# Recognition of a Polynucleobacter nitroreductase by a nanobody

The surface covered by this nanobody lay on a putative NAD(P)H nitroreductase from Polynucleobacter. It comprised a helix near the amino terminus, two other helical stretches and adjoining loops, where aromatic and aliphatic side chains were mixed with polar ones.

Target sequence: MDQFAEQLIHGRTHISPKRLGSPEPSTSQKETILLAANAAPDHGRMVPWRFIEIQESSRSALGEVFRQCLLDRDQAATSIQQQEALDKASRGPLLLLAVANYKDSNEDISKQEKLISLGCAIQNILLTAYAFGFGSGLSSGRALQSDRVRSLFKLTNDEEPICFITIGTVLKNKPGRIRPSLSEYHSIF

Starting nanobody: ELQLVESGGGLVQAGGSLTVSCAASGSFSSIGIMGWSRQAPGKERELVAEITFAGNATYADTVKGRFTISRDNAKNTLYLQMNSLKPEDTAMYYCAAFAINIERGTIQIYWGQGTQVTVSG

Computed backbone of the complex, before any changes:
């Protein structure tokens, strides 16, 4: 067994966006990372997802959306809480939005299958980033369910924003978490 | 396409030290994680050590404290310093790297041809 290749799968862990910094992947590394999404299983070859790269110049607009979403659900949010919402948009050097695309839904291909395909595409991105030595993390939040995020990214009625992906240089390592044993998730019928 | 060439192998007495190196050459745009694996006759290839571009290193338990992996990113060269060598360290040592295949734009594993390390005594 080739343990060097196996480390790609088992060595990758979640790194919170706060612990990801510069440098980000180079242009050619980023292209290779994003290309990995196309190896995901895709029933019907629909490409039921896309990734939006969020430029540095757009981070303040995203942060304002996060702040406004906080105020929508908690109009008494403090200045500290509002600043934390703004700060989330500035974490990490490479930020992507993963978007499910349900357009041209084949009646036999469910939203669940499309979301599975997106999950595989995301994981391929994370593994490829790790092969270059970058860390990555997924993040979500109630803002993704908002009309504000939909308007900001001009998402169509067939699209759903699923999560953010942050990729960068690991600033501080933390011990990996214990992973489940095979018996916890495998059985024979 | 990326080529990896190991050097520095040879015969050394038990308790001795040896450094092997791996030079990257040819056509490449980016090299990610690099590592050393070894294979003794009749045994499976085993990972010895790996190192990220940022210098974060991981070692097999059998070599911890005796071996040091390092890389020179400016020269695209990988090193393995082996101290306190034992007859059990006798093996063909292979360099490996993740890198971009320039023609396909996809990540790929590249392997060297290996360099023999023989520990006598």
């Amino acid at each position: 067994m080739d343990q060097f290749a196996e480390q790609l799968i088992h060595g990758r862990t979640h790194i919170s966006p706060k612990r990801l910094g510069s440098p980000e992947p180079s242009t050619s590394q980023k292209e290779t990372i994003l290309l990995a999404a196309n190896a995901a299983p895709d029933h019907g070859r629909m490409v039921p997802w896309r990734f939006i790269e969020i430029q540095e110049s757009s981070r303040s607009a995203l942060g304002e959306v996060f702040r406004q979403c906080l105020l929508d659900r908690d109009q008494a949010a403090t200045s500290i809480q509002q600043q934390e919402a703004l700060d989330k948009a500035s974490r990490g050097p490479l930020l992507l939005l993963a978007v499910a695309n349900y357009k041209d839904s084949n009646e036999d291909i469910s939203k669940q299958e499309k979301l599975i395909s997106l999950g595989c595409a995301i994981q391929n991105i994370l593994l490829t980033a790790y092969a270059f030595g970058f860390g990555s993390g997924l993040s979500s939040g109630r803002a993704l369910q908002s009309d504000r995020v939909r308007s900001l990214f001009k998402l169509t009625n067939d699209e759903e924003p699923i999560c953010f992906i942050t990729i960068g240089t690991v600033l501080k390592n933390k011990p990996g978490r214990i992973r489940p044993s095979l018996s916890e998730y495998h059985s024979i019928f | 396409e990326l080529q990896l060439v190991e050097s520095g192998g040879g015969l050394v007495q038990a308790g001795g030290s040896l450094t092997v190196s791996c030079a990257a050459s040819g056509s490449f745009s980016s090299i990610g994680i690099m590592g050393w694996s070894r294979q003794a006759p009749g045994k499976e290839r085993e990972l010895v050590a790996e190192i990220t571009f940022a210098g974060n290193a991981t070692y097999a338990d059998t070599v911890k404290g005796r071996f040091t992996i390092s890389r020179d990113n400016a020269k695209n060269t990988l090193y393995l310093q082996m101290n306190s060598l034992k007859p059990e360290d006798t093996a063909m040592y292979y360099c490996a790297a993740f890198a971009i295949n320039i023609e396909r734009g996809t990540i790929q594993i590249y392997w060297g041809q290996g360099t023999q390390v023989t520990v006598s005594g």

The structures and binding effects described here, however plausible, were computed and not measured. Numbering runs sequentially along each chain and follows no antibody scheme.

At the outset, target Phe4 was surrounded by binder Ile33 in CDR1, Leu47 and Trp111 in the framework, and Ala96, Phe98 and Ile109 in CDR3. Binder Ile100 and Ile107 lay against target Phe132. A script chose the substitutions, and each mutant was built on and compared with the incumbent, the best design up to that point.

## I31L + N56Q

Ile31 in CDR1 had no steady partner, and Asn56 in CDR2 grazed target Asn173. The mutant showed reduced predicted binding and was set aside.

Gln56 formed a hydrogen bond to the backbone of target Val170. Elsewhere, binder Ser30 and Ile100 lost their packing against target Gln29 and Ser28, and binder Gly105 lost its backbone hydrogen bond to target Thr32. These losses may have outweighed the new bond.

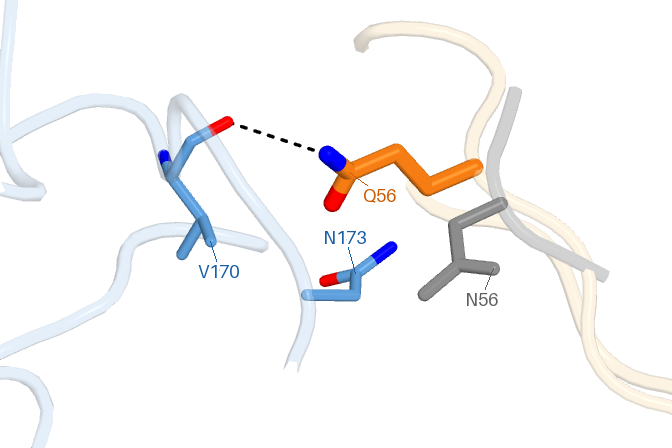
N56Q beside target Val170 and Asn173, with the old side chain gray, the new one orange and target residues blue. Only one of the repeated predictions is pictured each time, with dashes for its possible hydrogen bonds; a bond that most other predictions lack is treated as absent in the text.

## F98L + I109L

Phe98 rested against target Phe4, Leu8 and Ala131, and Ile109 against target Phe4 and Ala5. The computed binding outlook was strongly negative.

The mutant could not be placed reliably on the target. Leucine may have been too small to replace a ring that bridged two helices, although the two substitutions were not separated.

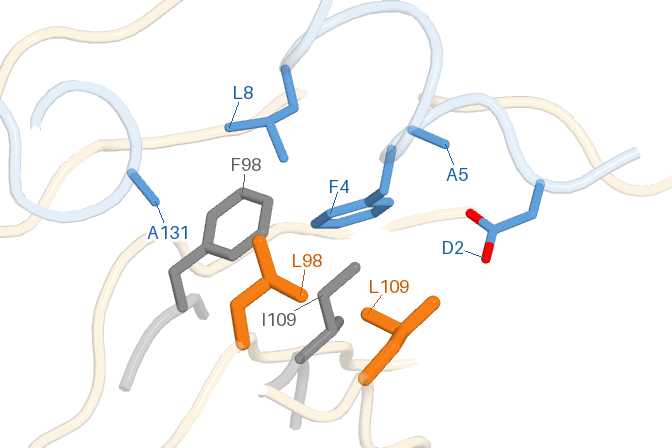
F98L + I109L with target Phe4, Ala5, Leu8 and Ala131.

## E50I + N56R

In CDR2, Glu50 lay against target Gln7, while Asn56 just reached target Asn173. Following these substitutions, the modelled complex was far less stable.

No dependable binding geometry emerged, so contacts could not explain the loss. Removing an acid and adding a base made CDR2 more positive, which may have suited this surface poorly.

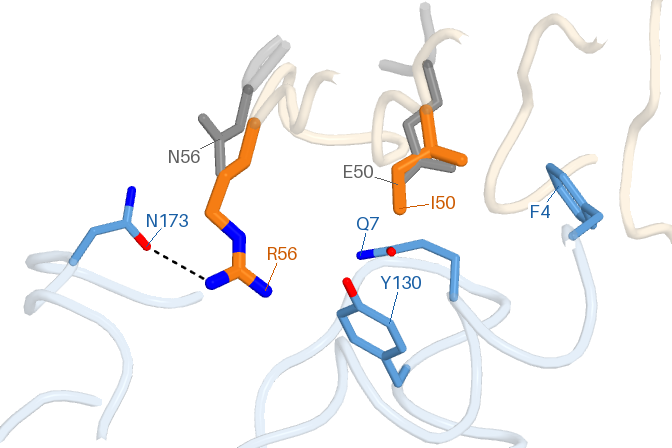
E50I + N56R with target Phe4, Gln7, Tyr130 and Asn173.

## M34L + E50Y + A96I

Met34 in CDR1 brushed target Phe4, Ala96 sat against the same ring, and Glu50 met target Gln7. With the three substitutions in place, predicted binding fell sharply.

The mutant's orientation was uncertain. Larger side chains at binder positions 50 and 96 could have crowded the space occupied by target Phe4.

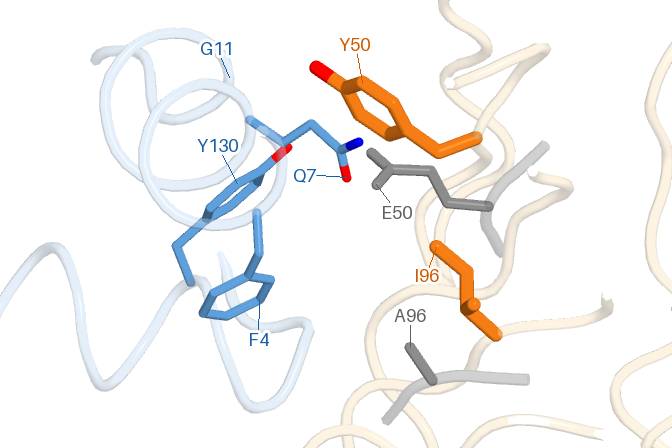
E50Y + A96I with target Phe4, Gln7, Gly11 and Tyr130.

## G32I + F98M + R104Y

Gly32 in CDR1 skimmed target Ala131 and Phe132, Phe98 bridged target Phe4, Leu8 and Ala131, and Arg104 in CDR3 grazed target Leu35. The expected consequence for complex formation was a large loss.

No convincing arrangement was found. Added bulk in place of glycine and the removal of the aromatic ring were both possible causes.

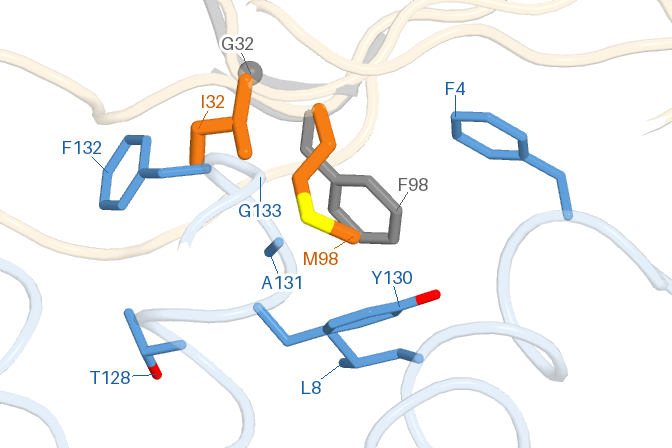
G32I + F98M laid onto the earlier design's pose, with target Phe4, Leu8, Ala131 and Phe132.

## A54Q + I102T

Neither Ala54 in CDR2 nor Ile102 in CDR3 touched the target consistently. The predicted outcome was a gain of affinity, and this mutant replaced the starting design as the incumbent.

Gln54 lightly touched target Phe132, Gly133, Phe134 and Thr169. Thr102 found no partner, and binder Ser30 lost its packing against target Gln29 but kept its hydrogen bond. The longer glutamine may have extended the rim of the interface, though its contribution was not isolated.

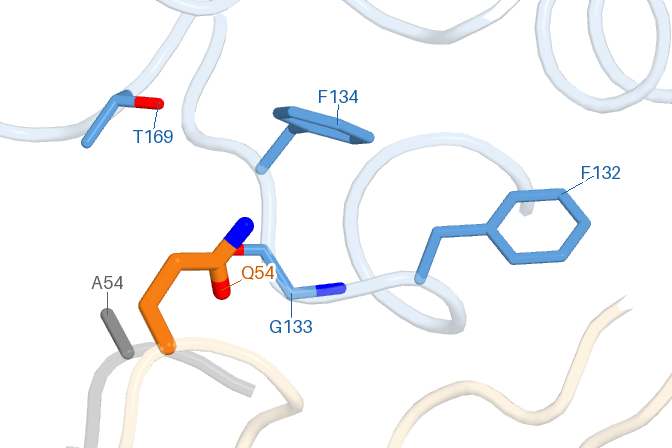
A54Q with target Phe132, Gly133, Phe134 and Thr169.

## T52G + I109F

Thr52 in CDR2 lay on target Gly133, and Ile109 on target Phe4 and Ala5. The mutant showed greatly reduced predicted binding.

Its contacts could not be assigned with confidence. Glycine removed a side chain that met the target loop and may have loosened CDR2, while phenylalanine may have been too bulky beside the amino-terminal helix.

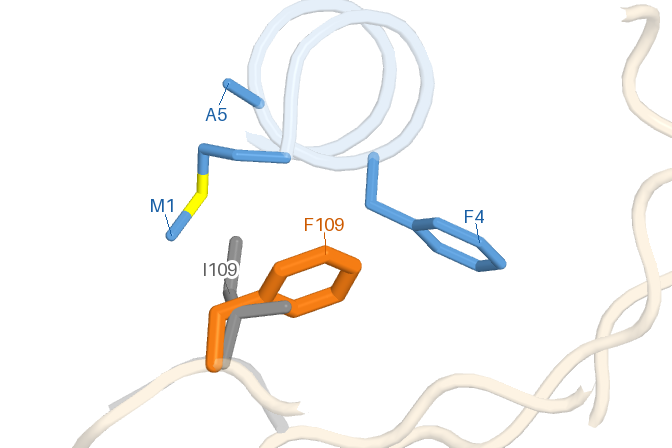
I109F with target Met1, Phe4 and Ala5.

## E50D + R104Y

Glu50 met target Gln7, and Arg104 made marginal contact with target Leu35. The computed binding outlook was roughly neutral, so the incumbent stayed.

Asp50 and Tyr104 kept those respective contacts, although binder Ile33 no longer lay against target Gly133. A shorter acid apparently sufficed at position 50. The tolerance of Tyr104 also suggested that G32I or F98M lay behind the earlier loss with that substitution.

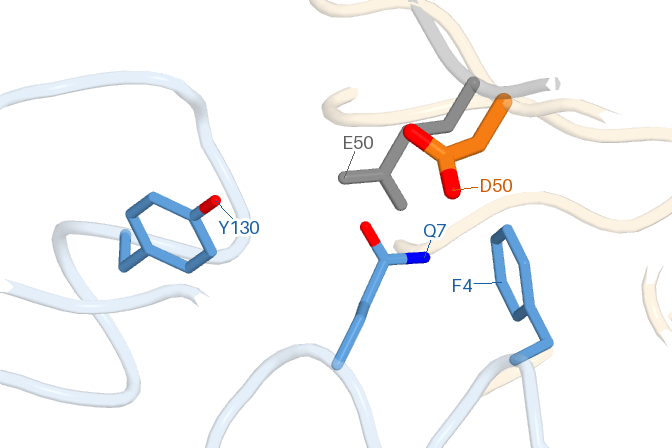
E50D with target Phe4, Gln7 and Tyr130.

## I100T + G105T

In CDR3, Ile100 covered target Ser28, Thr32 and Phe132, and the backbone of Gly105 was hydrogen-bonded to target Thr32. Following these substitutions, the modelled complex was about equally stable, and neither was kept.

Thr100 retained the contacts with target Thr32 and Phe132 but not Ser28, and binder Ile107 lost touch with target Thr128. Threonine, branched like isoleucine, probably preserved enough of the shape. Thr105 kept the backbone bond, which required no particular side chain.

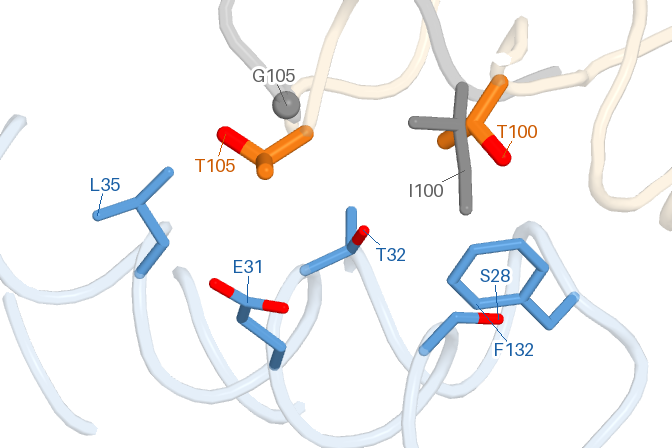
I100T + G105T with target Ser28, Thr32, Leu35 and Phe132.

## I33K + F98M

Ile33 contacted target Phe4, Tyr130, Ala131 and Gly133 and shared a main-chain hydrogen bond with that alanine. Phe98 lay against target Phe4, Leu8 and Ala131. With both substitutions in place, predicted binding fell steeply.

No reliable complex was obtained. Altering two hydrophobic neighbors of target Phe4 at once may have left its ring poorly enclosed.

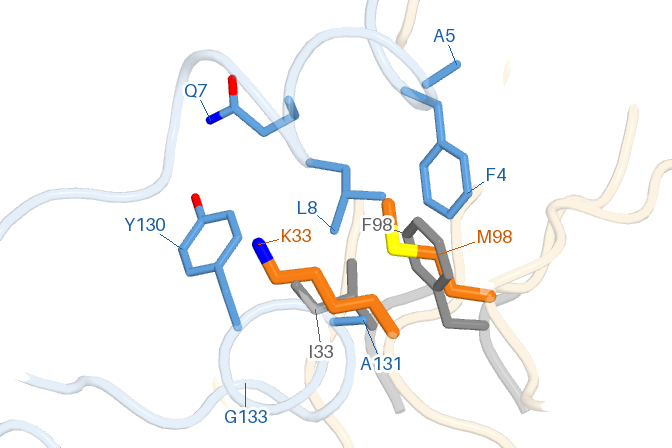
I33K + F98M with target Phe4, Leu8, Tyr130 and Ala131.

## S30E + Q54N

Ser30 in CDR1 was hydrogen-bonded to target Gln29, and Gln54 skimmed target Phe132, Gly133, Phe134 and Thr169. The pair was expected to make little difference to complex formation and was not carried forward.

Glu30 formed hydrogen bonds to target Ser26 and Ser28 and leaned on target Gln29. The shorter Asn54 grazed target Thr169 and Val170. Exposed hydrogen bonds compete with water, which may explain why the new ones brought no evident benefit.

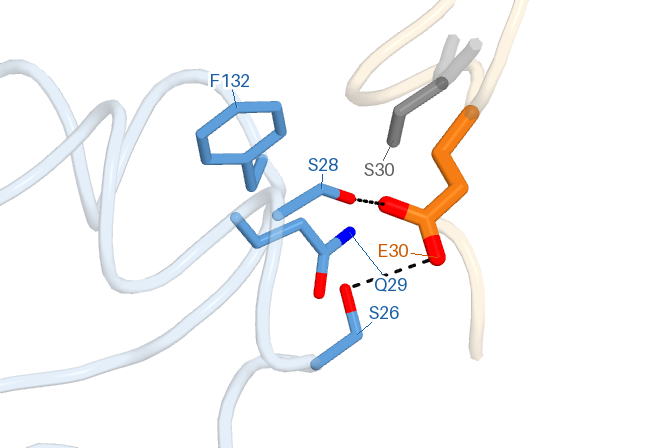
S30E with target Ser26, Ser28, Gln29 and Phe132.

## I33R + F98L + I107V

Ile33, Phe98 and Ile107 converged on target Ala131. The first two also flanked target Phe4, while Ile107 reached target Thr128 and Phe132. The predicted outcome was a large loss of affinity.

The mutant had no well-defined position on the target. Shrinking two hydrophobic side chains while introducing a charge nearby may have disrupted the core, but no single substitution could be blamed.

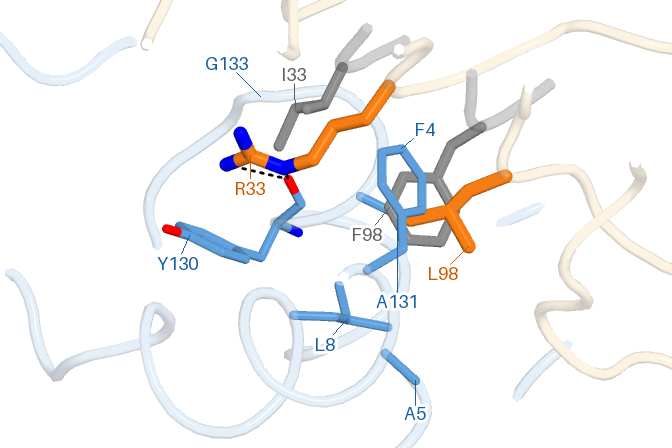
I33R + F98L with target Phe4, Leu8, Tyr130 and Ala131.

## I33R + E103S

Ile33 lay against target Phe4, Tyr130, Ala131 and Gly133, whereas Glu103 in CDR3 had no lasting contact. The mutant showed improved predicted binding and became the incumbent.

Arg33 gave up target Phe4 but kept the other contacts, including the main-chain bond, and added a hydrogen bond to target Tyr130. Arginine can pack with its aliphatic stem while bonding through its tip, which probably suited this site, although removal of the Glu103 charge may also have helped. Arg33 alone was therefore unlikely to explain the preceding loss.

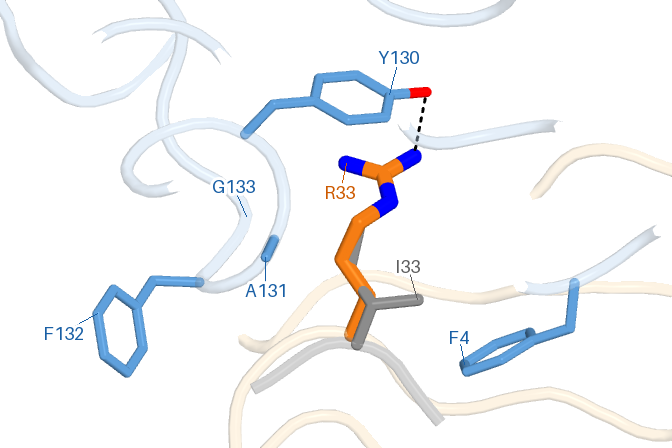
I33R with target Phe4, Tyr130, Ala131 and Gly133.

## F53P + R104T + I109L

Phe53 in CDR2 had no steady partner, Arg104 grazed target Leu35, and Ile109 met target Phe4 and Ala5. The computed binding outlook was positive, and all three substitutions passed into the incumbent.

Pro53 settled against target Phe132, Thr104 still grazed target Leu35, and Leu109 kept only target Phe4. Binder Arg33 gained a hydrogen bond to the backbone of target Tyr130, while binder Leu47 lost its backbone bond to target Gln3. Proline may have stiffened CDR2 in a useful shape, but the credit could not be divided. The acceptance of Leu109 pointed toward F98L as the liability in their earlier pairing.

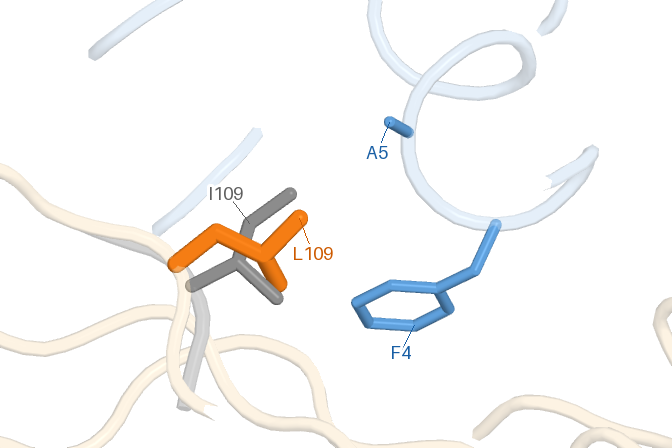
I109L with target Phe4 and Ala5.

## Q54W + F98V

Gln54 lightly touched target Phe132, Gly133, Phe134 and Thr169, and Phe98 spanned target Phe4, Leu8 and Ala131. Following these substitutions, the modelled complex was much less stable.

Trp54 lay against target Pro23, Phe134 and Thr169, but Val98 fell short of target Leu8. Binder Ser30, Glu50 and Pro53 lost their respective interactions with target Gln29, Phe4 and Phe132. Binder Leu47 regained its bond to target Gln3, and binder Trp111 reached target Met1. Added contact at the rim apparently could not compensate for poorer packing at the center.

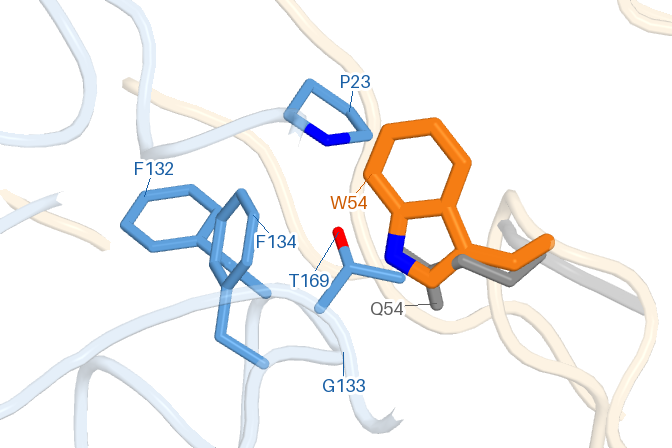
Q54W with target Pro23, Phe132, Phe134 and Thr169.

## N56Q + T58K + F98L

Asn56 and Thr58 in CDR2 had no steady contacts in the incumbent, while Phe98 touched target Phe4, Leu8 and Ala131. With these substitutions in place, predicted binding fell.

Gln56 grazed target Asn173, Lys58 formed a hydrogen bond to target Tyr130, and binder Gln54 gained one to the backbone of target Phe132. Leu98, like valine, missed target Leu8, a gap that may have cost more than the polar contacts returned.

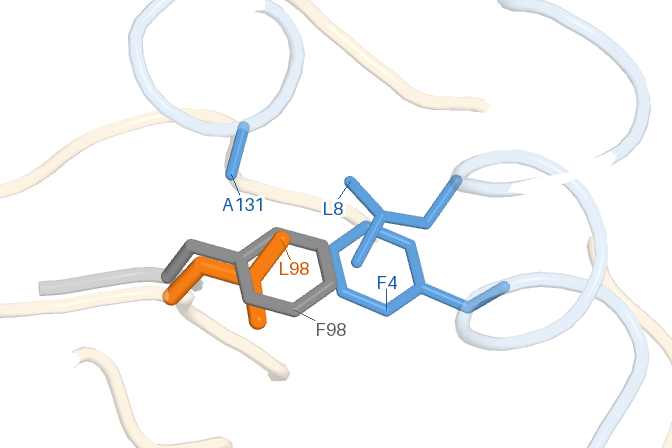
F98L with target Phe4, Leu8 and Ala131.

## F28Y + N56Q + F98L

Binder Phe28 in CDR1 and Asn56 lacked stable partners, and Phe98 again met target Phe4, Leu8 and Ala131. The expected consequence for complex formation was a loss.

Tyr28 found no partner, Gln56 brushed target Asn173, and Leu98 again failed to reach target Leu8. The similar results of these two mutants implicated their shared substitutions, N56Q and F98L, without distinguishing between them.

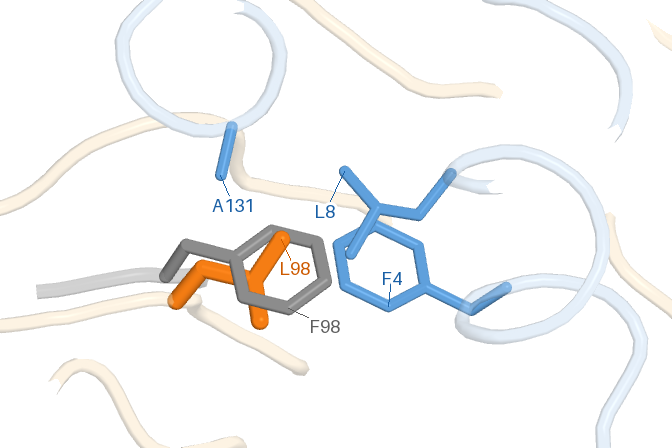
F98L beside target Phe4, Leu8 and Ala131.

## S30E + N56Q

Ser30 was hydrogen-bonded to target Gln29, and Asn56 made no persistent contact. The predicted outcome was a loss of affinity, and the incumbent stayed.

Glu30 formed hydrogen bonds to target Ser26, Ser28 and Gln29, and Gln56 bonded to the backbone of target Val170. These contacts did not explain the loss. Suspicion fell on N56Q, since S30E had been tolerated in another pairing and every mutant containing Gln56 had fared worse.

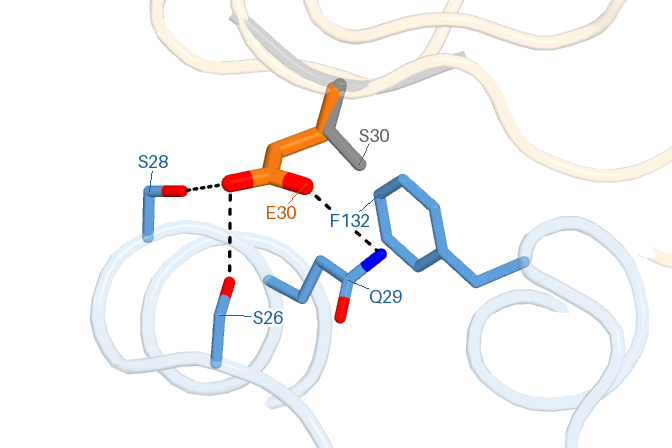
S30E with target Ser26, Ser28, Gln29 and Phe132.

## The resulting design

The best design overall was I33R + F53P + A54Q + I102T + E103S + R104T + I109L. It was predicted to bind far better than the starting nanobody, and its interface was modelled with confidence.

Final sequence: ELQLVESGGGLVQAGGSLTVSCAASGSFSSIGRMGWSRQAPGKERELVAEITPQGNATYADTVKGRFTISRDNAKNTLYLQMNSLKPEDTAMYYCAAFAINTSTGTIQLYWGQGTQVTVSG

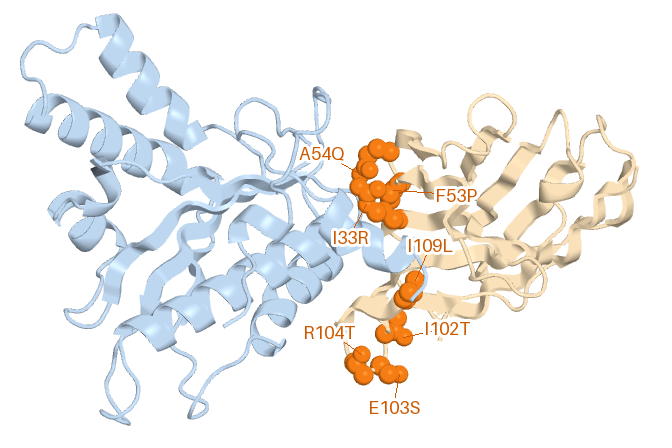
The whole final complex, with the target pale blue, the binder pale orange and side chains that differ from the start as orange spheres.

## What this target asked of a binder

The predictions favored a closely fitted, largely hydrophobic enclosure for target Phe4, built from binder Leu47, Ala96, Phe98, Trp111 and leucine or isoleucine at position 109, with an acidic residue alongside at 50. Phenylalanine at 98 appeared especially valuable because it also reached target Leu8 and Ala131. Every mutant that replaced it fared worse, although each carried other substitutions.

Around target Tyr130 to Gly133, the favored binder had Arg33 supplying both packing and hydrogen bonds, with Thr52, Pro53 and Ile107 packed close by and Gln54 at the rim. Binder position 100 accepted isoleucine or threonine, and position 105 bonded to target Thr32 through its backbone. Small polar residues suited binder positions 102 to 104, which had little contact with the target.

The predictions disfavored combinations that put bulk at binder position 32 or 96, an aromatic ring at 109, isoleucine or tyrosine at 50, glycine at 52, or a longer side chain at 56. Additional hydrogen bonds at the rim were no assurance of better predicted binding, particularly when packing at the center was lost.